# Nanobody variants against the NatB auxiliary subunit

The target is N(alpha)-acetyltransferase 25, the NatB auxiliary subunit.

Target sequence, possibly a single domain: MAARGHVQDPNDRRLRPIYDYLDNGNNKMAIQQADKLLKKHRDLHCAKVLKAIGLQRTGKQDEAFTLAQEVANLEPTDDNSLQALTILYREMHRRWNGPL

Starting nanobody, numbered sequentially like the target: EVQVVESGGGLVQPGGSLRLSCAASGFSPGIGLGAMAWYRQAPGNQHERVAIILDLGVTYYPDSVKGRFTISRDNAKNTGYLQMNSLKSEDTAVYYCARFAPRRGGTSYKKYWGQGTQVTVSS

All structures and outcomes here are computed, not measured.

## CDR3 and CDR1 along the target's helices

Trial 1 swaps the binder's phenylalanine 100 to leucine and arginine 103 to tryptophan. In our computational screen, the pair is predicted to weaken binding greatly. Phe100 rests against target Asp79 and Gln83, while Arg103 only grazes target Asp23. The variant cannot be placed reliably, so contacts cannot say whether removing one ring or adding another is responsible. The starting design remains the current lead.

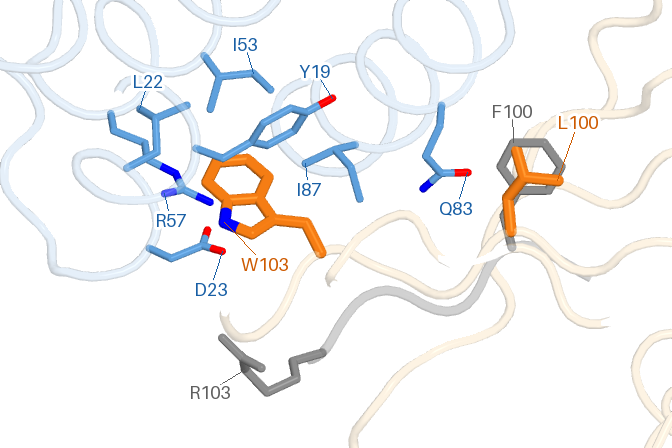
Phenylalanine 100 to leucine and arginine 103 to tryptophan, overlaid on the earlier pose near target Asp23 and Gln83, with old side chains gray, new ones orange and target residues blue. Throughout, dashed lines are the polar contacts of just the one model drawn; a bond that most other predictions lack is treated as absent in the text.

Trial 2 swaps glycine 32 to valine and threonine 107 to valine. Against the target, this makes for a better predicted binder. Val107 gives up threonine's side-chain hydrogen bond to target Asp23 but keeps the backbone one, and still sits against target Tyr19, Leu22 and Ile53. A methyl in place of a hydroxyl plausibly suits that nonpolar patch. Val32 only brushes target Arg90, but neighboring Leu33 gains a backbone hydrogen bond to that arginine, so either swap may contribute. Both are carried forward.

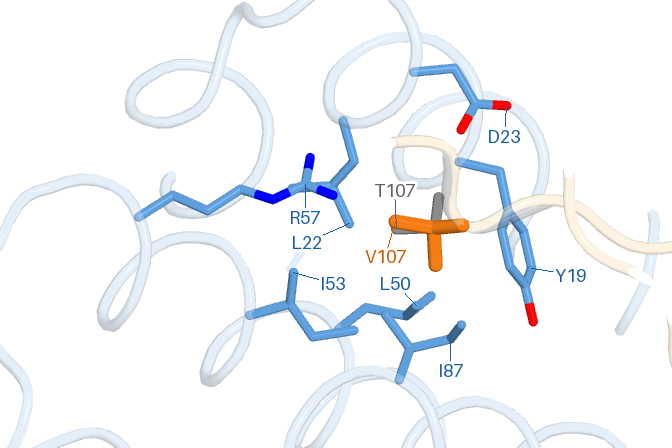
Threonine 107 to valine, among target Tyr19, Leu22, Asp23 and Ile53.

Trial 3 swaps leucine 33 to isoleucine and serine 108 to glycine. Compared with the current lead, its modelled binding is judged worse. Ile33 loses the backbone hydrogen bond to target Arg90, and Gly108, lacking a hydroxyl, bonds to target Asp23 through its backbone alone. Binder Trp113 also leaves target Arg4. Any of these losses could matter, and neither swap is kept.

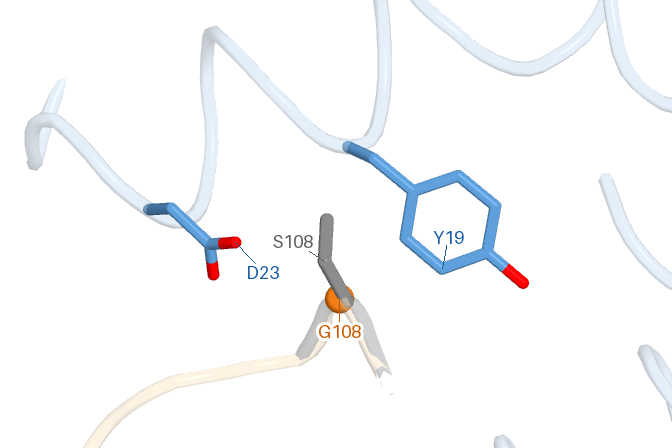
Serine 108 to glycine, beside target Tyr19 and Asp23.

## Around target Arg90, Asp20 and Asp23

Trial 4 swaps aspartate 55 to isoleucine in CDR2. Per the model, this probably leaves affinity about the same. A salt bridge to target Arg90 gives way to packing against target Thr86, Arg90 and Leu100, while binder Trp113 loses touch with target Arg4. The added nonpolar contact may offset the lost charge pair. The current lead keeps Asp55.

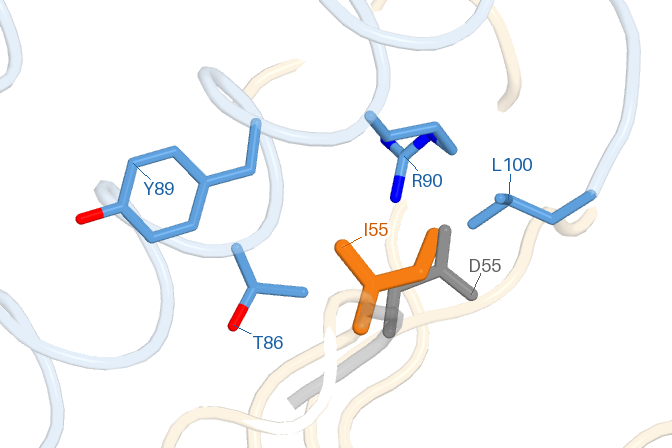
Aspartate 55 to isoleucine, with target Thr86, Tyr89, Arg90 and Leu100.

Trial 5 swaps serine 108 to lysine in CDR3. In our screen, the swap is predicted to strengthen binding. Lysine gives up serine's side-chain hydrogen bond to target Asp23 and keeps the backbone one. Its long chain lies along target Tyr19, Asp20 and Asp23 and forms a salt bridge with Asp20. Binder Trp113 also picks up target Ala2. A positive charge on this acidic stretch of helix, with the extra packing, likely explains the gain. Lys108 joins the current lead.

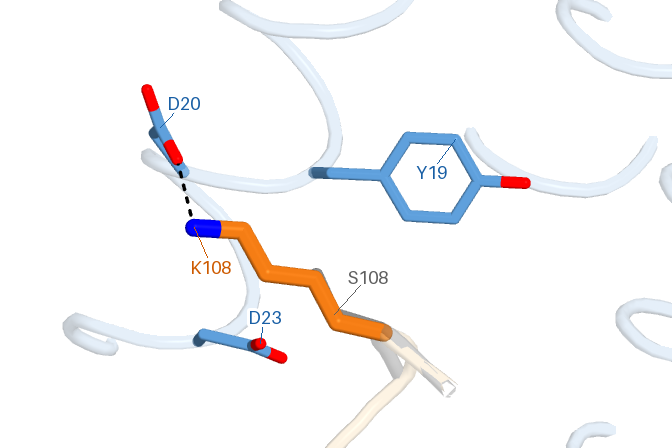
Serine 108 to lysine, beside target Tyr19, Asp20 and Asp23.

## Binder loops facing target Gln83, Ile53 and Leu82

Trial 6 swaps valine 32 to glutamine in CDR1 and tyrosine 109 to histidine in CDR3. Together they are expected to make a far worse binder. Gln32 gains a hydrogen bond and packing with target Arg90. His109 still meets target Gln83 but lacks tyrosine's hydrogen bond to target Asn80. The shorter ring's lost reach is a plausible cause, although the swaps are not separated. Both are dropped.

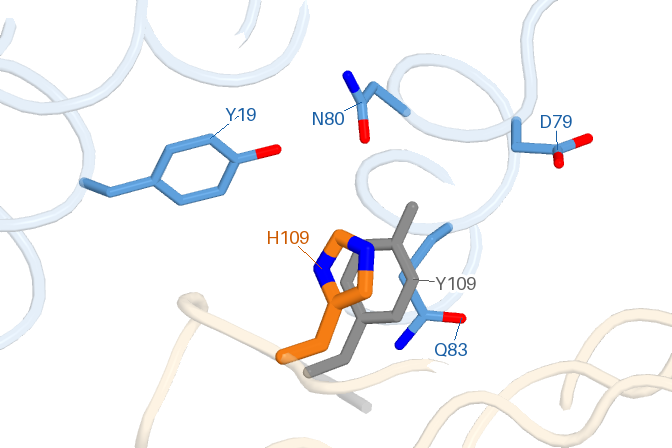
Tyrosine 109 to histidine, near target Asn80 and Gln83.

Trial 7 swaps valine 107 to isoleucine. Set against the current lead, its computed binding is judged far worse. Ile107 retains all of valine's contacts and also reaches target Arg57 and Ile87, so no lost contact explains the result. Perhaps the extra carbon crowds a site that valine already fills. Val107 stays.

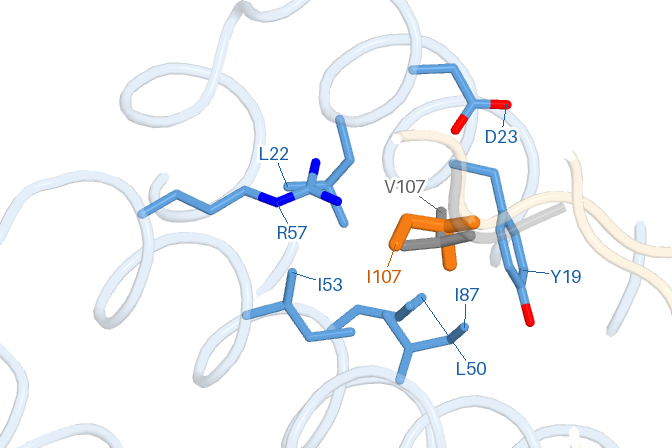
Valine 107 to isoleucine, among target Tyr19, Leu22, Ile53, Arg57 and Ile87.

Trial 8 swaps isoleucine 52 to methionine and leucine 54 to valine, both in CDR2. Per the model, the pair probably lowers affinity. Both positions still touch target Leu82, but the shorter Val54 no longer reaches target Thr86 or Tyr89. Binder Leu56 loses target Tyr89 and His93, binder Asp55 loses its packing with target Arg90, and binder Arg104 approaches the like-charged target Arg94. Looser packing and repulsion may both contribute. Neither swap is kept.

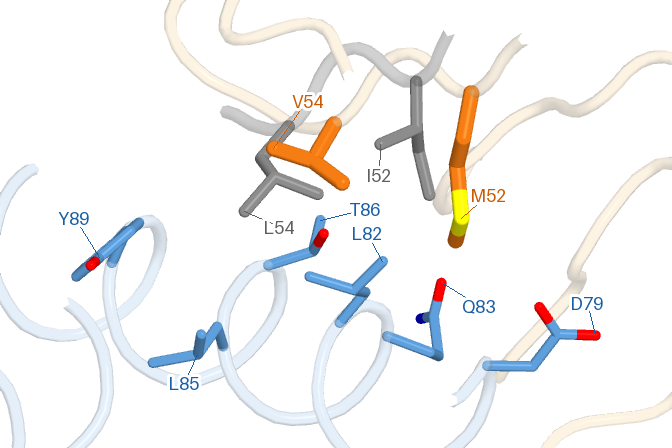
Isoleucine 52 to methionine and leucine 54 to valine, near target Leu82, Thr86 and Tyr89.

Trial 9 swaps alanine 35 in CDR1 and glycine 106 in CDR3 to phenylalanine. In our screen, this is predicted to weaken binding sharply. Phe35 trades a backbone hydrogen bond to target Gln83 for packing against Gln83 and Thr86, and Phe106 leans on target Asp23. The binder moves, losing its Leu33 bond to target Arg90 and some CDR2 packing. One or both rings may be too bulky for the original fit. Both are discarded.

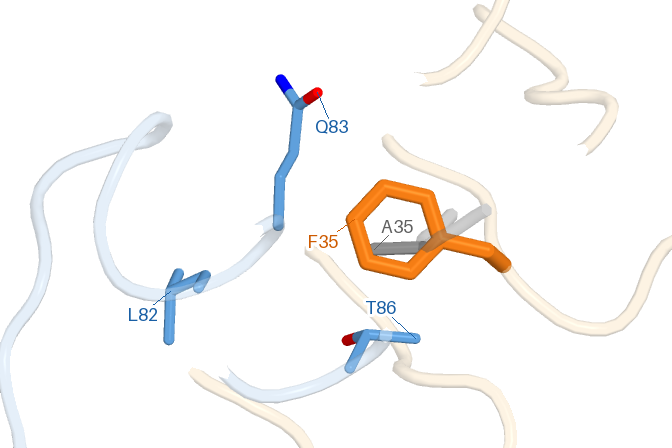
Alanine 35 to phenylalanine, with target Leu82, Gln83 and Thr86.

Trial 10 swaps glycine 34 to alanine in CDR1 and tyrosine 109 to histidine. Against the target, this makes for a far worse predicted binder. Gly34 only skims target Gln83, Thr86 and Arg90, and the variant has no dependable bound structure to compare. A second poor result with His109 casts suspicion on it without clearing Ala34. The current lead stands.

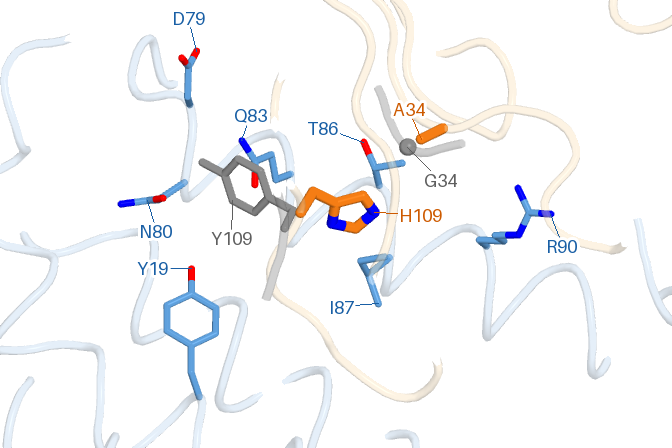
Glycine 34 to alanine and tyrosine 109 to histidine, near target Asn80, Gln83, Thr86 and Arg90.

Trial 11 swaps isoleucine 52 to valine and tyrosine 109 to leucine. Beside the current lead, its modelled binding is judged far worse. The placement is again too uncertain to show new contacts. Leucine's side chain cannot hydrogen bond to target Asn80, and valine offers target Leu82 less surface, so either could be costly. Neither is retained.

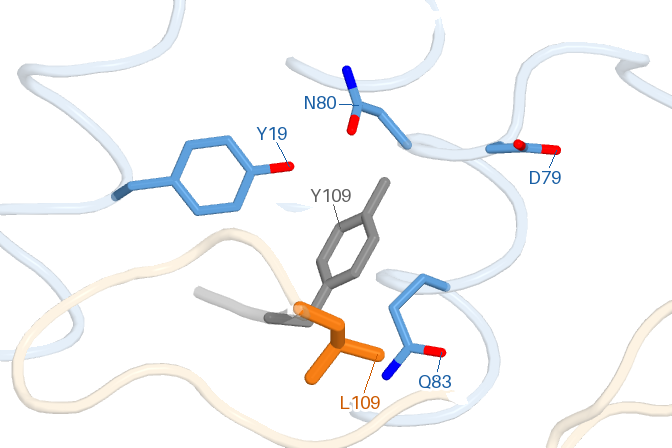
Tyrosine 109 to leucine, overlaid on the earlier pose near target Asn80 and Gln83.

## The CDR2 face and CDR3

Trial 12 swaps tyrosine 60 to tryptophan in CDR2 and glycine 105 to serine in CDR3. Per the model, the pair probably lowers affinity a great deal. Tyr60 lies against target Glu75 and Leu82, whereas Trp60 meets target Thr77. Ser105 loses glycine's backbone hydrogen bond to target Arg57, perhaps because serine allows fewer backbone shapes. The binder shifts, gaining contact with target Gly5 but losing some CDR2 packing at target Tyr89 and Arg90. Both swaps are dropped.

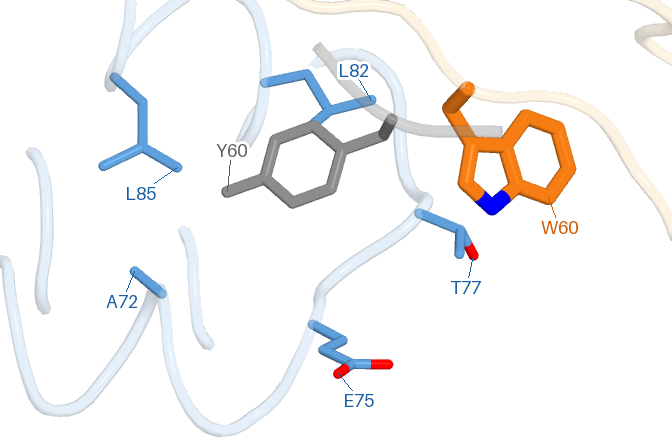
Tyrosine 60 to tryptophan, near target Glu75, Thr77 and Leu82.

Trial 13 swaps leucine 54 and valine 58 to isoleucine. In our screen, binding is predicted to stay about the same. Ile54 keeps target Leu82 and Tyr89 but lets go of Thr86, and Ile58 touches target Tyr89 as valine does. These conservative swaps seem to preserve enough of CDR2's nonpolar surface. The current lead is unchanged.

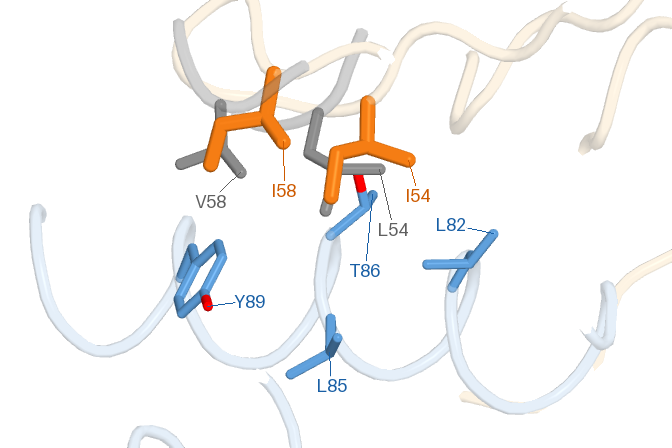
Leucine 54 and valine 58 to isoleucine, with target Leu82, Thr86 and Tyr89.

Trial 14 swaps tyrosine 60 to leucine and proline 102 to threonine. Together they are expected to make a better binder. Leu60 keeps target Leu82 and exchanges target Glu75 for Pro99, a nonpolar setting that should suit leucine. In CDR3, Thr102 gives up proline's contact with target Ile87 and only grazes target Gln83.

The binder resettles, bringing its His47 onto target His6 and Val7, and moving its Leu54 from target Thr86 to Trp96. Binder Leu33 and Ala35 lose their backbone hydrogen bonds to the target. The gain may come from this new fit and cannot be assigned to one swap. Both enter the current lead.

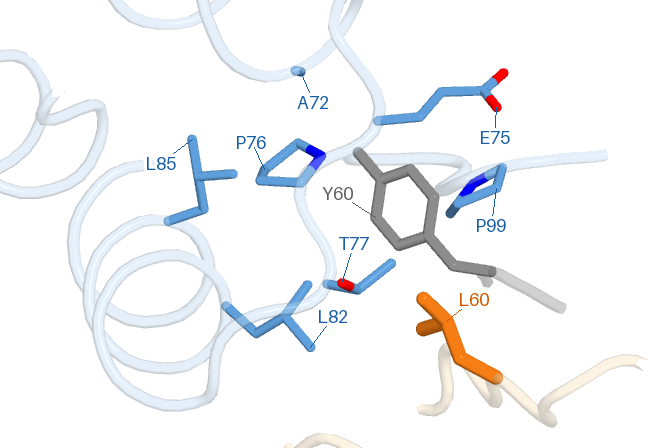
Tyrosine 60 to leucine, near target Glu75, Leu82 and Pro99.

## The target helix bearing Asp79, Asn80 and Leu82

Trial 15 swaps tyrosine 109 to asparagine. Compared with the current lead, its computed binding is judged far worse. Asn109 touches and hydrogen bonds to target Gln83 but loses both the bond and the packing with target Asn80. Binder His47 and Tyr96 also leave target His6. This swap isolates position 109 and suggests that a short polar group cannot replace tyrosine's ring and reach. Tyr109 stays.

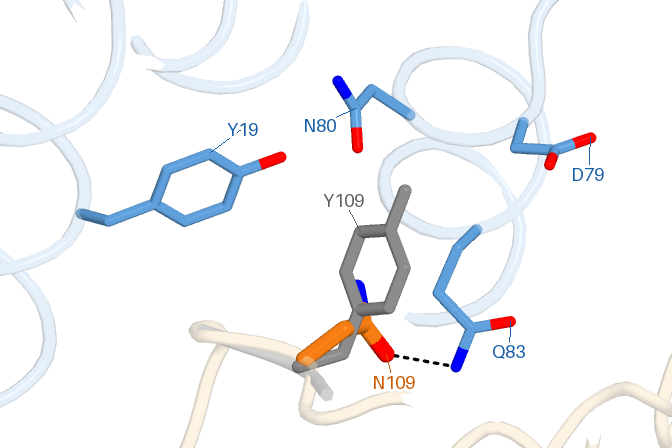
Tyrosine 109 to asparagine, beside target Asn80 and Gln83.

Trial 16 swaps leucine 54 to threonine and leucine 60 to tryptophan. Per the model, this probably does little to affinity. Thr54 loses target Trp96 and only brushes target Leu82 and Thr86, while Trp60 leaves target Leu82 and Pro99 for Thr77. Binder Ala35 regains its backbone bond to target Gln83, which may compensate, though the contacts do not fully explain the tie. Neither swap is adopted.

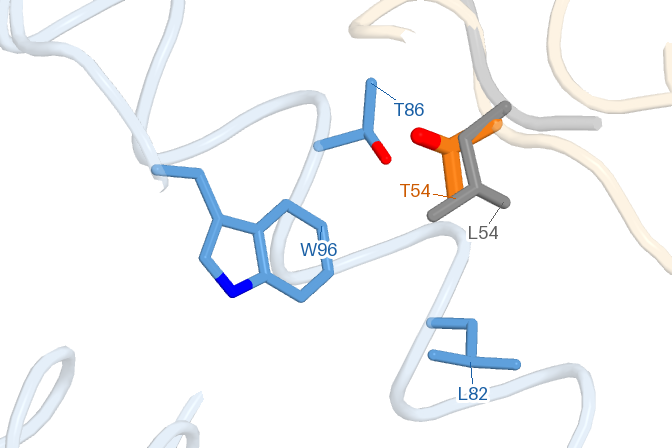
Leucine 54 to threonine, with target Leu82, Thr86 and Trp96.

Trial 17 swaps leucine 60 to isoleucine and phenylalanine 100 to arginine. In our screen, the pair is predicted to weaken binding greatly. Ile60 keeps target Leu82 and trades target Pro99 for Leu100. Binder Arg100 still lies against target Asp79 and Gln83 and adds a hydrogen bond to Asn80. These contacts do not account for the drop, though stripping water from a charged group may be costly. Both swaps are left out.

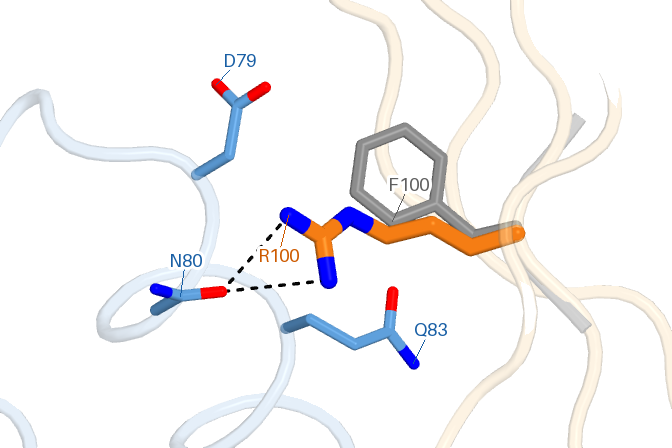
Phenylalanine 100 to arginine, near target Asp79, Asn80 and Gln83.

## The whole interface

The best design is that of trial 14, carrying Val32, Leu60, Thr102, Val107 and Lys108. Its interface is modelled with confidence, and it is predicted to bind far better than the start.

Its sequence: EVQVVESGGGLVQPGGSLRLSCAASGFSPGIVLGAMAWYRQAPGNQHERVAIILDLGVTLYPDSVKGRFTISRDNAKNTGYLQMNSLKSEDTAVYYCARFATRRGGVKYKKYWGQGTQVTVSS

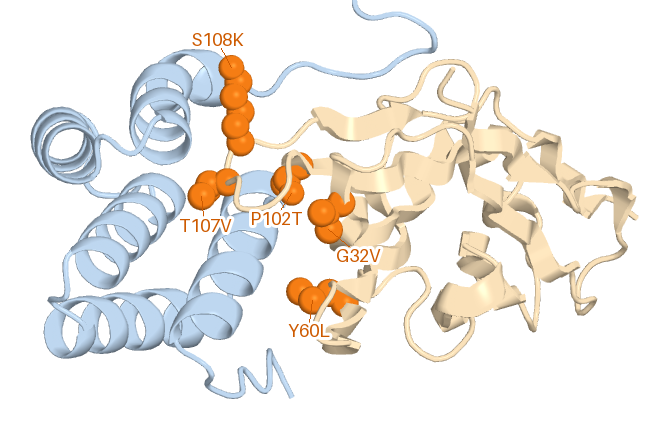
The final complex, with the target pale blue, the binder pale orange and side chains that differ from the start as orange spheres.

In CDR3, the predictions favor tyrosine at 109, spanning target Asn80 and Gln83, and lysine at 108, pairing with target Asp20. They favor compact, nonpolar valine at 107, against target Tyr19, Leu22, Ile53 and Ile87. Single swaps support all three choices. Binder Phe100 against target Asp79 and Gln83, and Gly105 bonded to target Arg57, also look worth keeping, though only paired swaps test them.

In CDR2, the favored design sets aliphatic side chains at 52, 54 and 60 around target Leu82, with binder Leu54, Leu56 and Val58 against target Trp96. Positions 54, 55, 58 and 60 allow some latitude. Binder Tyr39, Arg49 and Lys111 supply a hydrogen bond and salt bridges to target Asp79, but remain untested.

The predictions argue against replacing Tyr109 with shorter residues, enlarging Val107, or putting bulky rings at 35 and 106 together. They favor side chains matched to each site in size and charge, since added contacts alone do not reliably improve predicted binding.